Client: The target is the addiction module component from Nonlabens, possibly one domain of it: MKKEASIIIHQLRTAVHPEKKLMEIWRELELYEDDEKEETLADLDTKRQEFMAQGDEEFGNMLEKIITDIRIGIKPPQPKNVPKRF

The starting nanobody, numbered sequentially like the target, is: QVQLQESGGGLVQPGGSLRLSCAASGFPLSYNSMSWVRQAPEKGLEWVSTILSSGDIKYYKDSVKGRFTVSRDNAKNTLYLQMNSLKPEDAAQYYCARDDGSSPNWLRRSGVLRGQGTQVTVSS

Modelled complex:
């Protein structure tokens, strides 16, 4: 069920509600086996660096945040909760 | 020849403060998320804090929130950790690390760039 990073990027960039699509993708990624998750996060991080270098910092920062949240073990927020910055 | 070099550790009393520095060379900090991790005797590596490349978003392990502050100075290519209200359980070898993303598990990140570490000792 591994989705390619290019498809994830396309879904985020074309979504009507990018923040809702991001949460769906986050929940999907949390279901991957550890090696598939690692591979997908690494590919997304490569894309993130390309966006930063092209000056698309807003999208690059969004990718950086979700990659970091997953790596440090933060779970997707529930509807009544706000993601913690700290 | 990329390198990270930690400094600023030392001996401090409980309740004291220290400021750790991490000088990066061979790569710009400005494109990288950076982390502090620590290792106490007989324990594995423990994640402490992460700061994103912009410097606007910072994460802390719950036990250090409100006491530690991570920051970066991209012009000096240097990462900092201000540690206040130090406790005996904070005593450890502290490392800065570049998280370049090949593994989601801090304990399995043998390829992660880290420095030699700097020792923090808190005497009771």
């Amino acid at each position: 069920m591994k989705k390619e990073a290019s498809i994830i990027i396309h879904q985020l960039r074309t979504a009507v509600h990018p923040e809702k699509k991001l949460m769906e993708i986050w929940r999907e990624l949390e279901l991957y086996e550890d090696d598939e998750k690692e591979e997908t996060l690494a590919d997304l991080d490569t894309k993130r660096q390309e966006f930063m270098a092209q000056g698309d910092e807003e999208f690059g920062n969004m990718l950086e945040k979700i990659i970091t949240d997953i790596r440090i073990g933060i779970k997707p927020p529930q509807p009544k909760n706000v993601p913690k910055r700290f | 020849q990329v390198q990270l070099q930690e400094s600023g550790g030392g001996l401090v009393q409980p309740g004291g403060s220290l400021r750790l520095s991490c000088a990066a060379s061979g790569f710009p900090l400005s494109y990288n998320s950076m982390s502090w991790v620590r290792q106490a005797p007989e324990k594995g590596l423990e994640w402490v804090s992460t700061i994103l490349s912009s410097g606007d978003i910072k994460y802390y392990k719950d036990s250090v929130k409100g006491r530690f502050t991570v920051s970066r100075d991209n012009a000096k290519n240097t990462l900092y950790l201000q540690m206040n209200s130090l406790k005996p359980e904070d005593a450890a070898q502290y490392y800065c690390a570049r998280d370049d993303g090949s593994s989601p598990n801090w304990l399995r990140r043998s390829g992660v760039l880290r420095g030699q570490g700097t020792q923090v000792t808190v005497s009771s």

Consultant: All structures and binding outcomes here are computed predictions, not measurements.

Client: I'm planning to introduce S53→H + K58→W in the binder's CDR2. What happens to predicted binding?

Consultant: The starting design has no reliable pose, so the old residues have no assignable contacts. Predicted binding decreases. The variant cannot be placed reliably either, leaving the cause unclear, and the start remains the current lead.

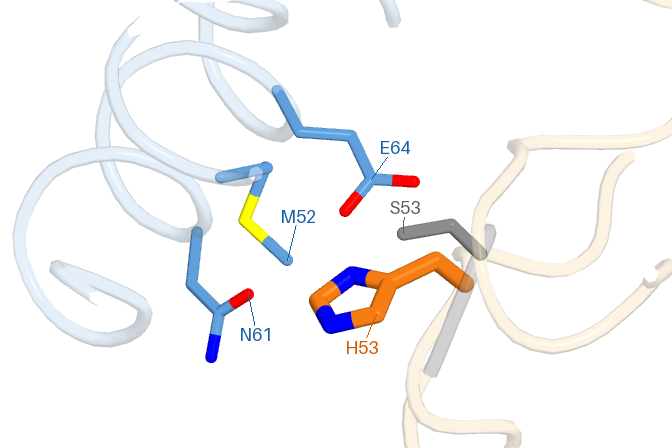
Binder swap S53→H is shown near target M52, N61 and E64, with the old side chain gray, the new one orange and target residues blue. Throughout, dashed lines are the polar contacts of just the one model drawn; a bond that most other predictions lack is treated as absent in the text.

Client: Might S53→K + G101→W, in CDR2 and CDR3, be expected to bind more poorly?

Consultant: Yes, poorer binding is expected. There is still no trustworthy pose to explain why.

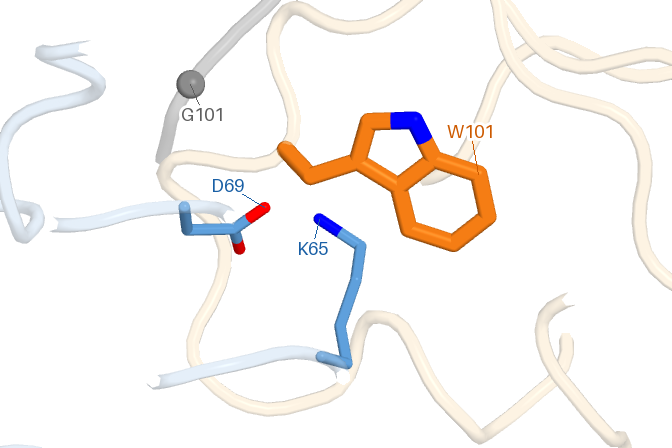
Binder swap G101→W is shown with target K65 and D69.

Client: Does Y31→L + S53→N, in CDR1 and CDR2, outperform the current lead?

Consultant: No, it is predicted to underperform, again without a settled pose. All three variants replace binder S53, hinting that serine matters there, though each carries another swap.

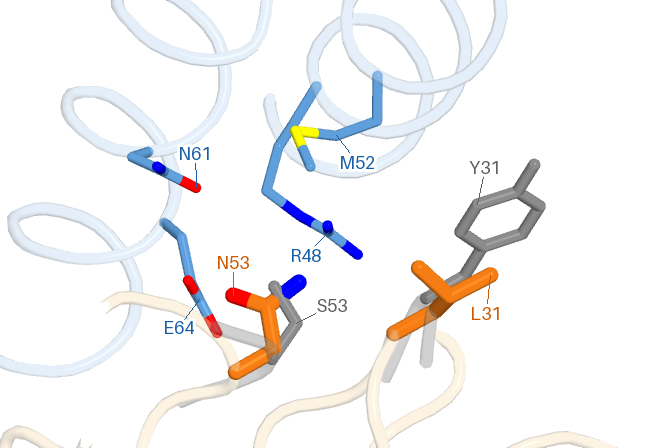
Binder swaps Y31→L + S53→N appear with target R48, M52, N61 and E64.

Client: With L52→Y + D99→E, in CDR2 and CDR3, is the binder predicted to become less sticky?

Consultant: No, it is modelled as about equally sticky. Its placement stays uncertain, and neither swap is kept.

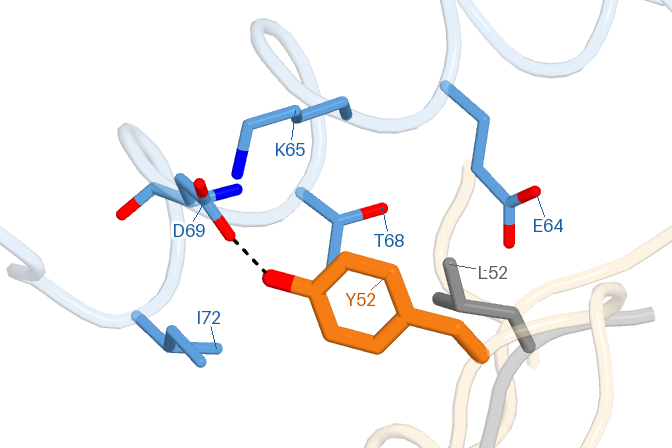
Binder swap L52→Y appears with target E64, K65, T68 and D69.

Client: How should S33→T + D99→E, in CDR1 and CDR3, rank against the current lead?

Consultant: Above it in predicted binding, so this becomes the current lead. A credible pose emerges, with binder T33 hydrogen-bonding to target E64 and binder E99 grazing target R71. Threonine keeps serine's hydroxyl and adds a methyl that may help orient it, although the two swaps cannot be credited separately.

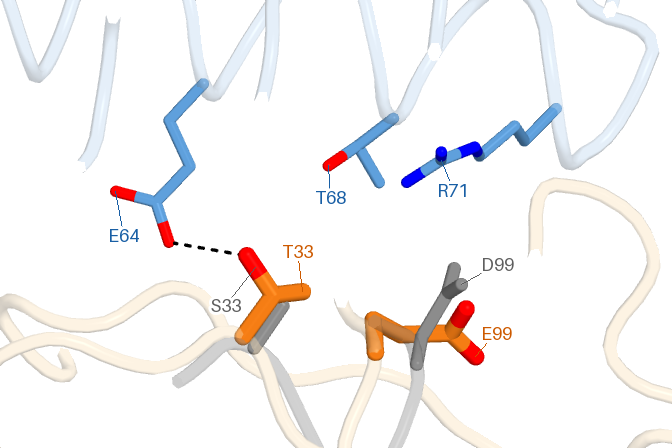
Binder swaps S33→T + D99→E are drawn with target E64, T68 and R71.

Client: Is N32→D + S53→L an upgrade? Binder N32, in CDR1, brushes target E64, while binder S53 hydrogen-bonds to that glutamate through both backbone and side chain.

Consultant: No, a large predicted downgrade, and the pose becomes unreliable. Leucine has no hydroxyl to offer, and aspartate brings negative charge toward the glutamate. Either could unsettle this polar anchor.

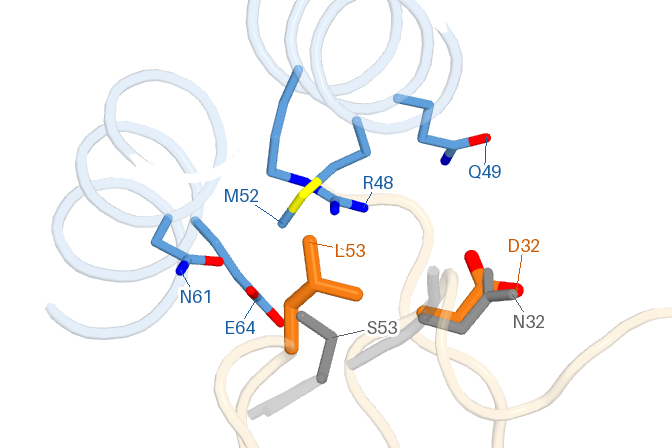
Binder swaps N32→D + S53→L are shown with target R48, Q49 and E64.

Client: I'm planning D100→A + R109→T in CDR3. Binder D100 lightly contacts target D45 and Q49, and binder R109 has no consistent partner. What is expected to happen to binding?

Consultant: Predicted binding increases, and both swaps enter the current lead. The backbone of binder A100 hydrogen-bonds to target R71. Binder T109 skims target E38, while binder P104 stops resting against it. Removing a carboxylate near target D45 plausibly eases repulsion, but that effect is not isolated.

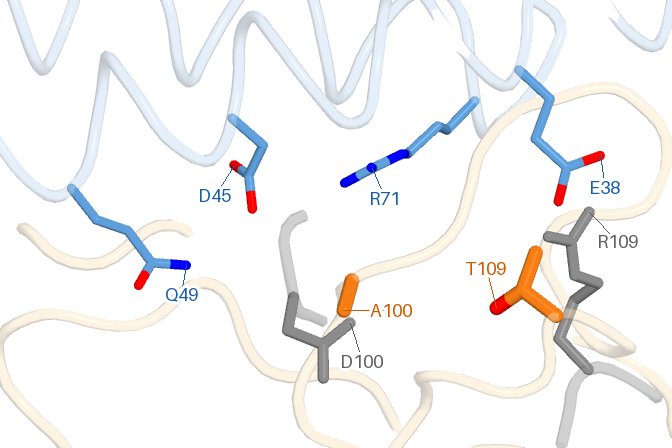
Binder swaps D100→A + R109→T appear with target E38, D45, Q49 and R71.

Client: Might L52→Y + Y59→E, both in CDR2, be predicted to bind more poorly? Binder L52 lies against target E64, K65 and T68. Binder Y59 covers target T68, I72 and I74 and hydrogen-bonds to target D69.

Consultant: Yes, far poorer binding is expected, with no dependable pose. Glutamate probably suits neither the nonpolar isoleucines nor the nearby aspartate, and the extra bulk at binder position 52 may contribute.

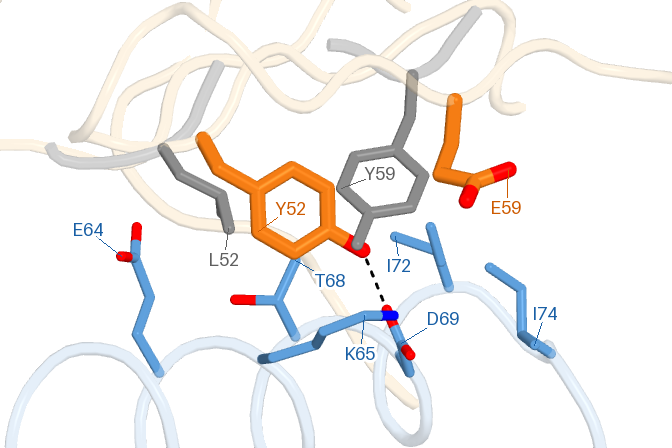
Binder swaps L52→Y + Y59→E are drawn with target E64, T68, D69, I72 and I74.

Client: Does T33→H + L52→Y outperform the current lead? It replaces that same leucine and the threonine bonded to target E64.

Consultant: No, it is expected to underperform by a wide margin, and it has no convincing placement. Two bulky rings may crowd the target helix around E64.

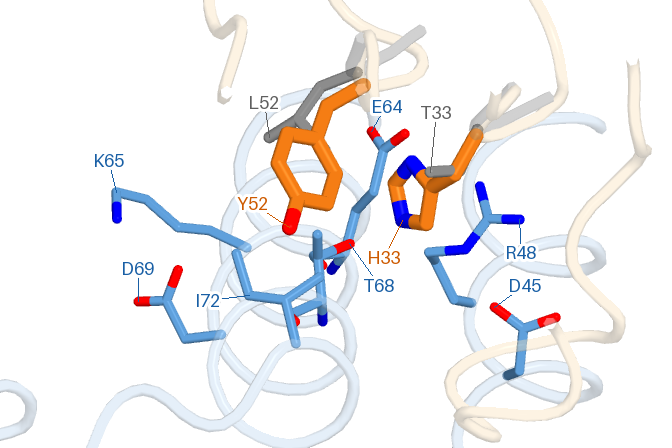
Binder swaps T33→H + L52→Y are shown with target R48, E64, K65 and T68.

Client: With G101→D + S102→G in CDR3, is the binder expected to become less sticky? Both old residues graze target R71, and the serine also brushes target K37, E38 and L41.

Consultant: Yes, it is predicted to be less sticky. Binder D101 finds no lasting partner, although target R71 gains a hydrogen bond from the backbone of binder G102 and packing from binder P104. These contacts don't explain the decline; moving a glycine may change the loop's preferred shape.

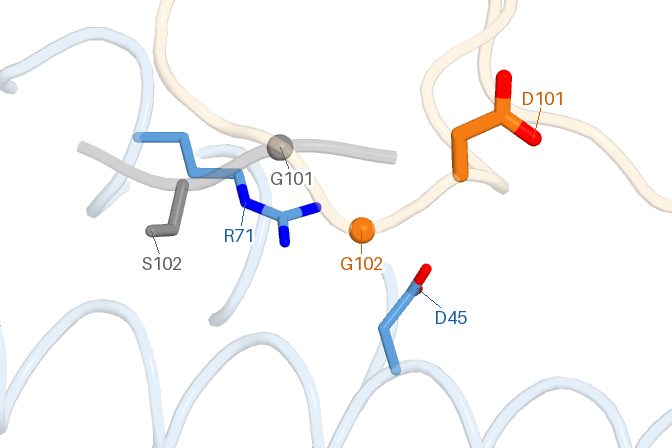
Binder swaps G101→D + S102→G appear with target D45 and R71.

Client: How should N105→Y + T109→R, in CDR3, be ranked? Binder N105 makes no stable contact, and binder T109 only skims target E38.

Consultant: Above the current lead in predicted binding, so both carry forward. Binder Y105 lies against target D34 and E38, and binder R109 and W106 also pack against that glutamate. Binder S102 now nestles against target I72 and hydrogen-bonds to its backbone. The larger side chains probably cover this acidic patch better. Arginine's return also suggests that its earlier removal was not what helped.

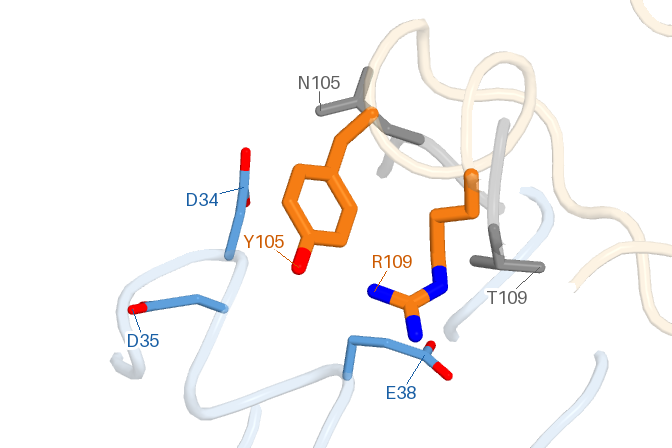
Binder swaps N105→Y + T109→R are drawn with target D34, D35 and E38.

Client: Is I57→H + Y59→D, in CDR2, an upgrade? Binder I57 rests on target K65, and binder Y59 still engages target T68, D69, I72 and I74.

Consultant: No, a steep downgrade is predicted. Binder H57 hardly reaches the lysine. Binder D59 keeps packing only against target I72 and puts negative charge near target D69. Elsewhere, binder Y31 loses its packing against target M52, and binder R109 nears the similarly positive target R71. Lost nonpolar contact and added repulsion are the likely costs.

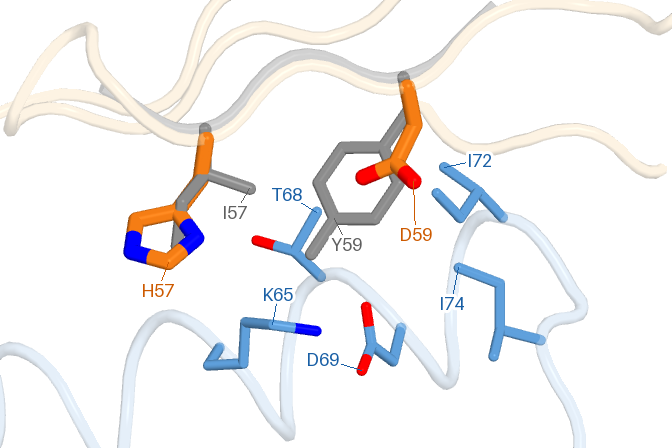
Binder swaps I57→H + Y59→D are shown with target K65, D69, I72 and I74.

Client: I'm planning N32→A + W106→Y. Binder N32 lightly touches target Q49 and E64. Binder W106, in CDR3, hydrogen-bonds to target E38 and packs against it and target R71. What happens to predicted binding?

Consultant: Binding is expected to increase, making this the current lead. Binder A32 just brushes target E64, and binder Y106 keeps the tryptophan's packing partners without its hydrogen bond. Binder E99 gains a hydrogen bond to target Q49, though binder R109 approaches target R71's like charge. The smaller residues may let the loops settle better, but neither earns the credit alone.

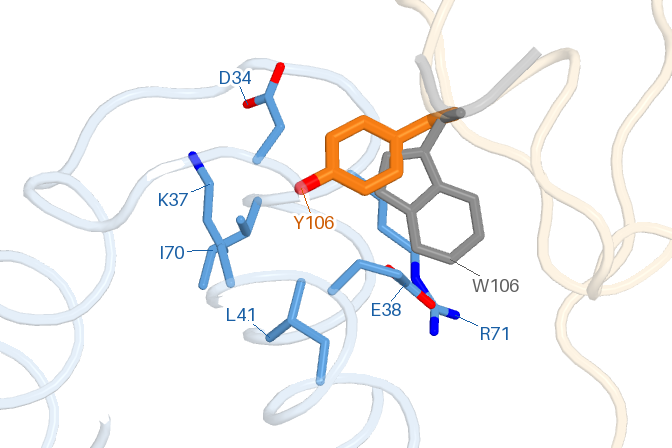
Binder swap W106→Y appears with target K37, E38, L41 and R71.

Client: Might Y31→N + T33→S be predicted to bind more poorly? Binder Y31 packs against target M52 and A53, with its backbone hydrogen-bonded to target R48. Binder T33 bonds to target E64 and leans on target T68.

Consultant: Yes, weaker binding is expected. Binder N31 retains only the backbone bond, and binder S33 scarcely reaches either of the threonine's partners. Binder Y59 also slips off target T68, and binder E99 loses its bond to target Q49. Both swaps remove nonpolar surface, which probably loosens the fit.

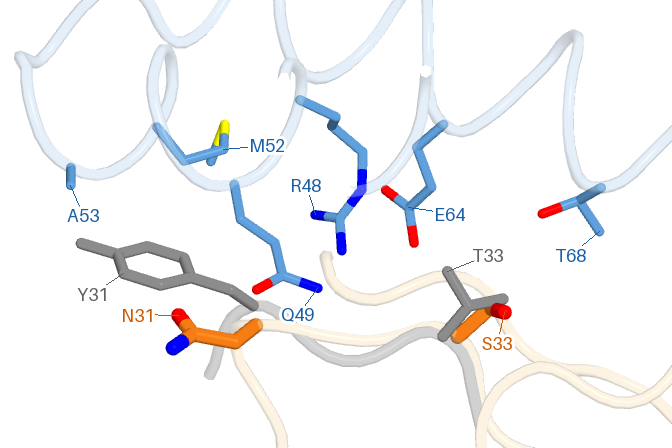
Binder swaps Y31→N + T33→S are drawn with target R48, M52, A53, E64 and T68.

Client: Does T33→I + Y59→V outperform the current lead? Besides packing, the old residues hydrogen-bond to target E64 and D69, respectively.

Consultant: No, it is predicted to underperform badly, with no well-defined pose. Both hydroxyls disappear along with the aromatic ring, suggesting that nonpolar character alone is not enough here.

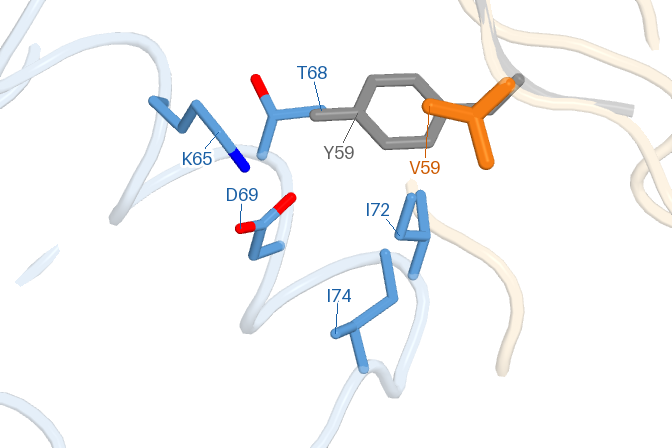
Binder swap Y59→V is shown with target T68, D69, I72 and I74.

Client: With A32→N + L52→Y, is the binder expected to become less sticky? Binder A32 grazes target E64, and binder L52 sits against target E64, K65 and T68.

Consultant: Yes, less sticky in the predictions. Binder N32 brushes target R48, Q49 and E64, while binder Y52 leaves target K65 and hydrogen-bonds to target D69. Binder T33 gains a bond to target T68, and binder T50 meets target I72. However, binder W47, I57 and Y59 lose packing against target I72, K65 and T68, respectively. Accommodating the ring may cost its neighbours more than the new contacts repay.

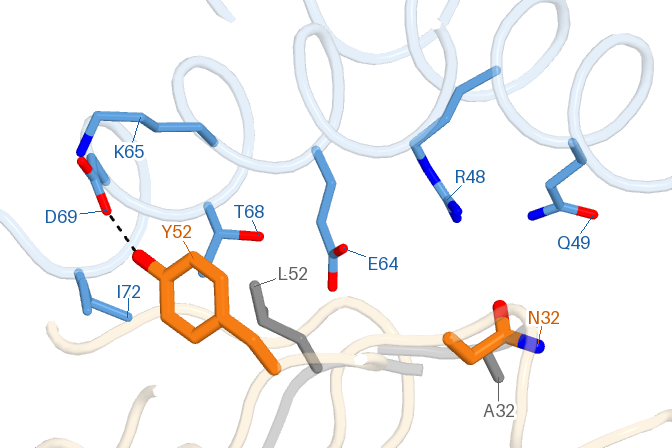
Binder swaps A32→N + L52→Y appear with target Q49, E64, K65, T68 and D69.

Client: Where should T33→S + R109→K rank? Binder T33 contacts target E64 and T68. Binder R109 packs against target E38 and forms a salt bridge with it, close to target R71.

Consultant: Below the current lead in predicted binding. Binder K109 reproduces the arginine's contacts, and binder S33 keeps the bond to target E64 but not the packing against target T68. Binder Y31 no longer packs against target A53, and binder E99 loses its bond to target Q49. The missing threonine methyl fits the earlier serine results, though lysine may share the blame.

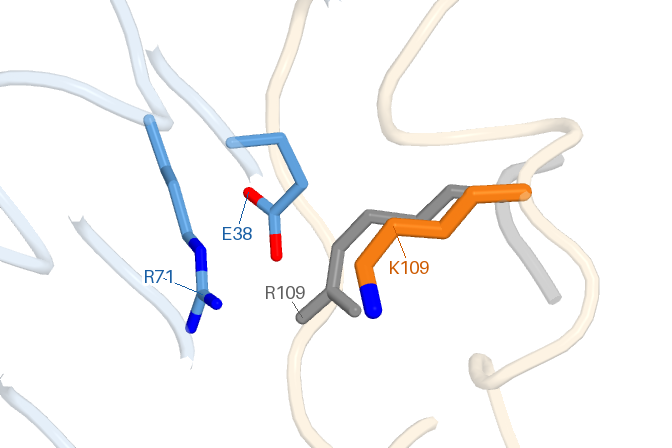
Binder swap R109→K is drawn with target E38 and R71.

Client: Is L52→Y + S102→Y an upgrade? Binder L52 still contacts target E64, K65 and T68. Binder S102 shares a backbone-to-backbone hydrogen bond with target R71, rests against target I72 and bonds to that residue's backbone.

Consultant: No, a major predicted downgrade. Binder Y102 loses the bond to target I72 but keeps the other contacts. Binder Y52 again trades target K65 for D69, and binder T50 meets target I72. Meanwhile, binder I57 loses its packing against target K65, and binder Y59 its hold on target T68 and D69. The tyrosines at binder positions 52 and 59 may compete for one stretch of helix.

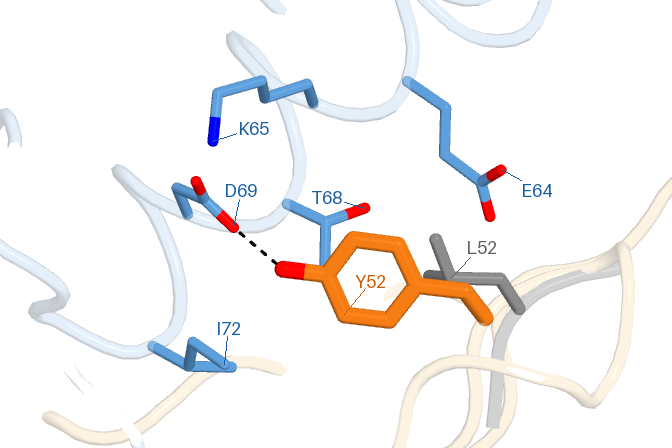
Binder swap L52→Y is shown with target E64, K65, T68, D69 and I72.

Client: I'm planning Y31→D + S102→R. Binder Y31 contacts target R48, M52 and A53, and binder S102 contacts target R71 and I72. What is expected to happen to binding?

Consultant: Predicted binding decreases, so the current lead stands. Binder D31 keeps the backbone bond to target R48 but none of the ring's packing. Binder R102 retains both partners, minus the hydrogen bond to target I72, and binder E99 loses its bond to target Q49. The surviving backbone bonds apparently cannot make up for the lost side-chain contacts.

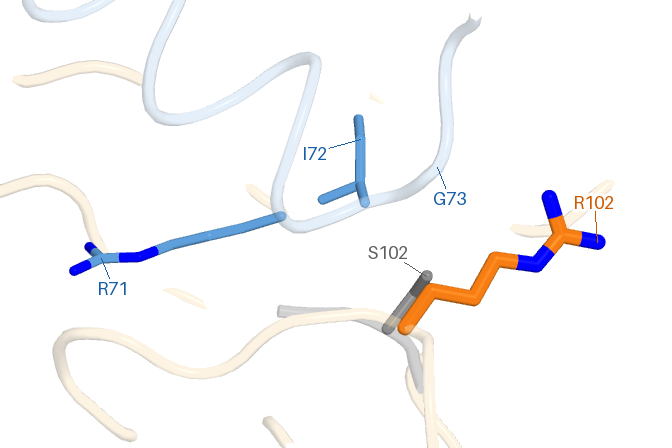
Binder swap S102→R appears with target R71, I72 and G73.

Client: Which design is best overall?

Consultant: The one carrying N32→A + S33→T + D99→E + D100→A + N105→Y + W106→Y, with binder R109 as in the start. It is predicted to bind far better than the starting design, through a confidently modelled interface: QVQLQESGGGLVQPGGSLRLSCAASGFPLSYATMSWVRQAPEKGLEWVSTILSSGDIKYYKDSVKGRFTVSRDNAKNTLYLQMNSLKPEDAAQYYCAREAGSSPYYLRRSGVLRGQGTQVTVSS

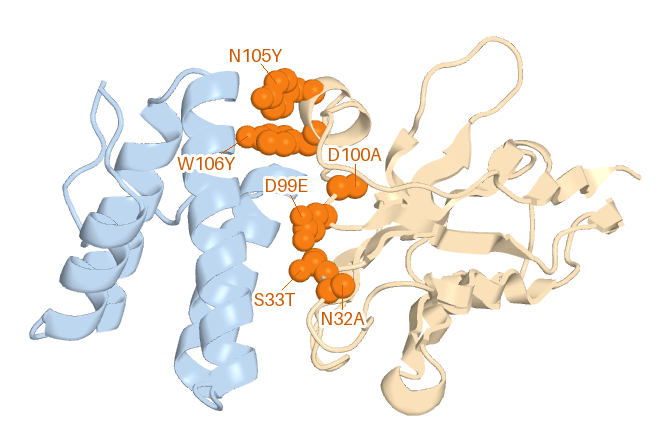
The whole final complex shows the target in pale blue, the binder in pale orange and the side chains that differ from the start as orange spheres.

Client: What does this target want from a binder?

Consultant: The swaps come in pairs, so individual preferences are inferences. Along the target helix from E64 to I72, the predictions favor small hydroxyl side chains at binder T33 and S53, both bonding to target E64. Binder L52, I57 and framework W47 supply nonpolar packing, while binder Y59 offers a ring for target T68, I72 and I74 and a hydroxyl for target D69.

Around that core, they favor an aromatic binder Y31 over target M52 and A53, and a small, polar binder S102 beside the backbone of target R71 and I72. Binder Y105, Y106 and positively charged R109 surround target E38. Binder E99 reaches target Q49, and alanine appears to suit binder positions 32 and 100.

The predictions disfavor variants that enlarge binder positions 33, 53 or 102, lose the threonine methyl at 33, remove the ring at 31 or 59, or put acidic side chains at 32 or 59, near the target's own carboxylates. Tyrosine at binder position 52 never accompanies a predicted gain, even when it adds a hydrogen bond.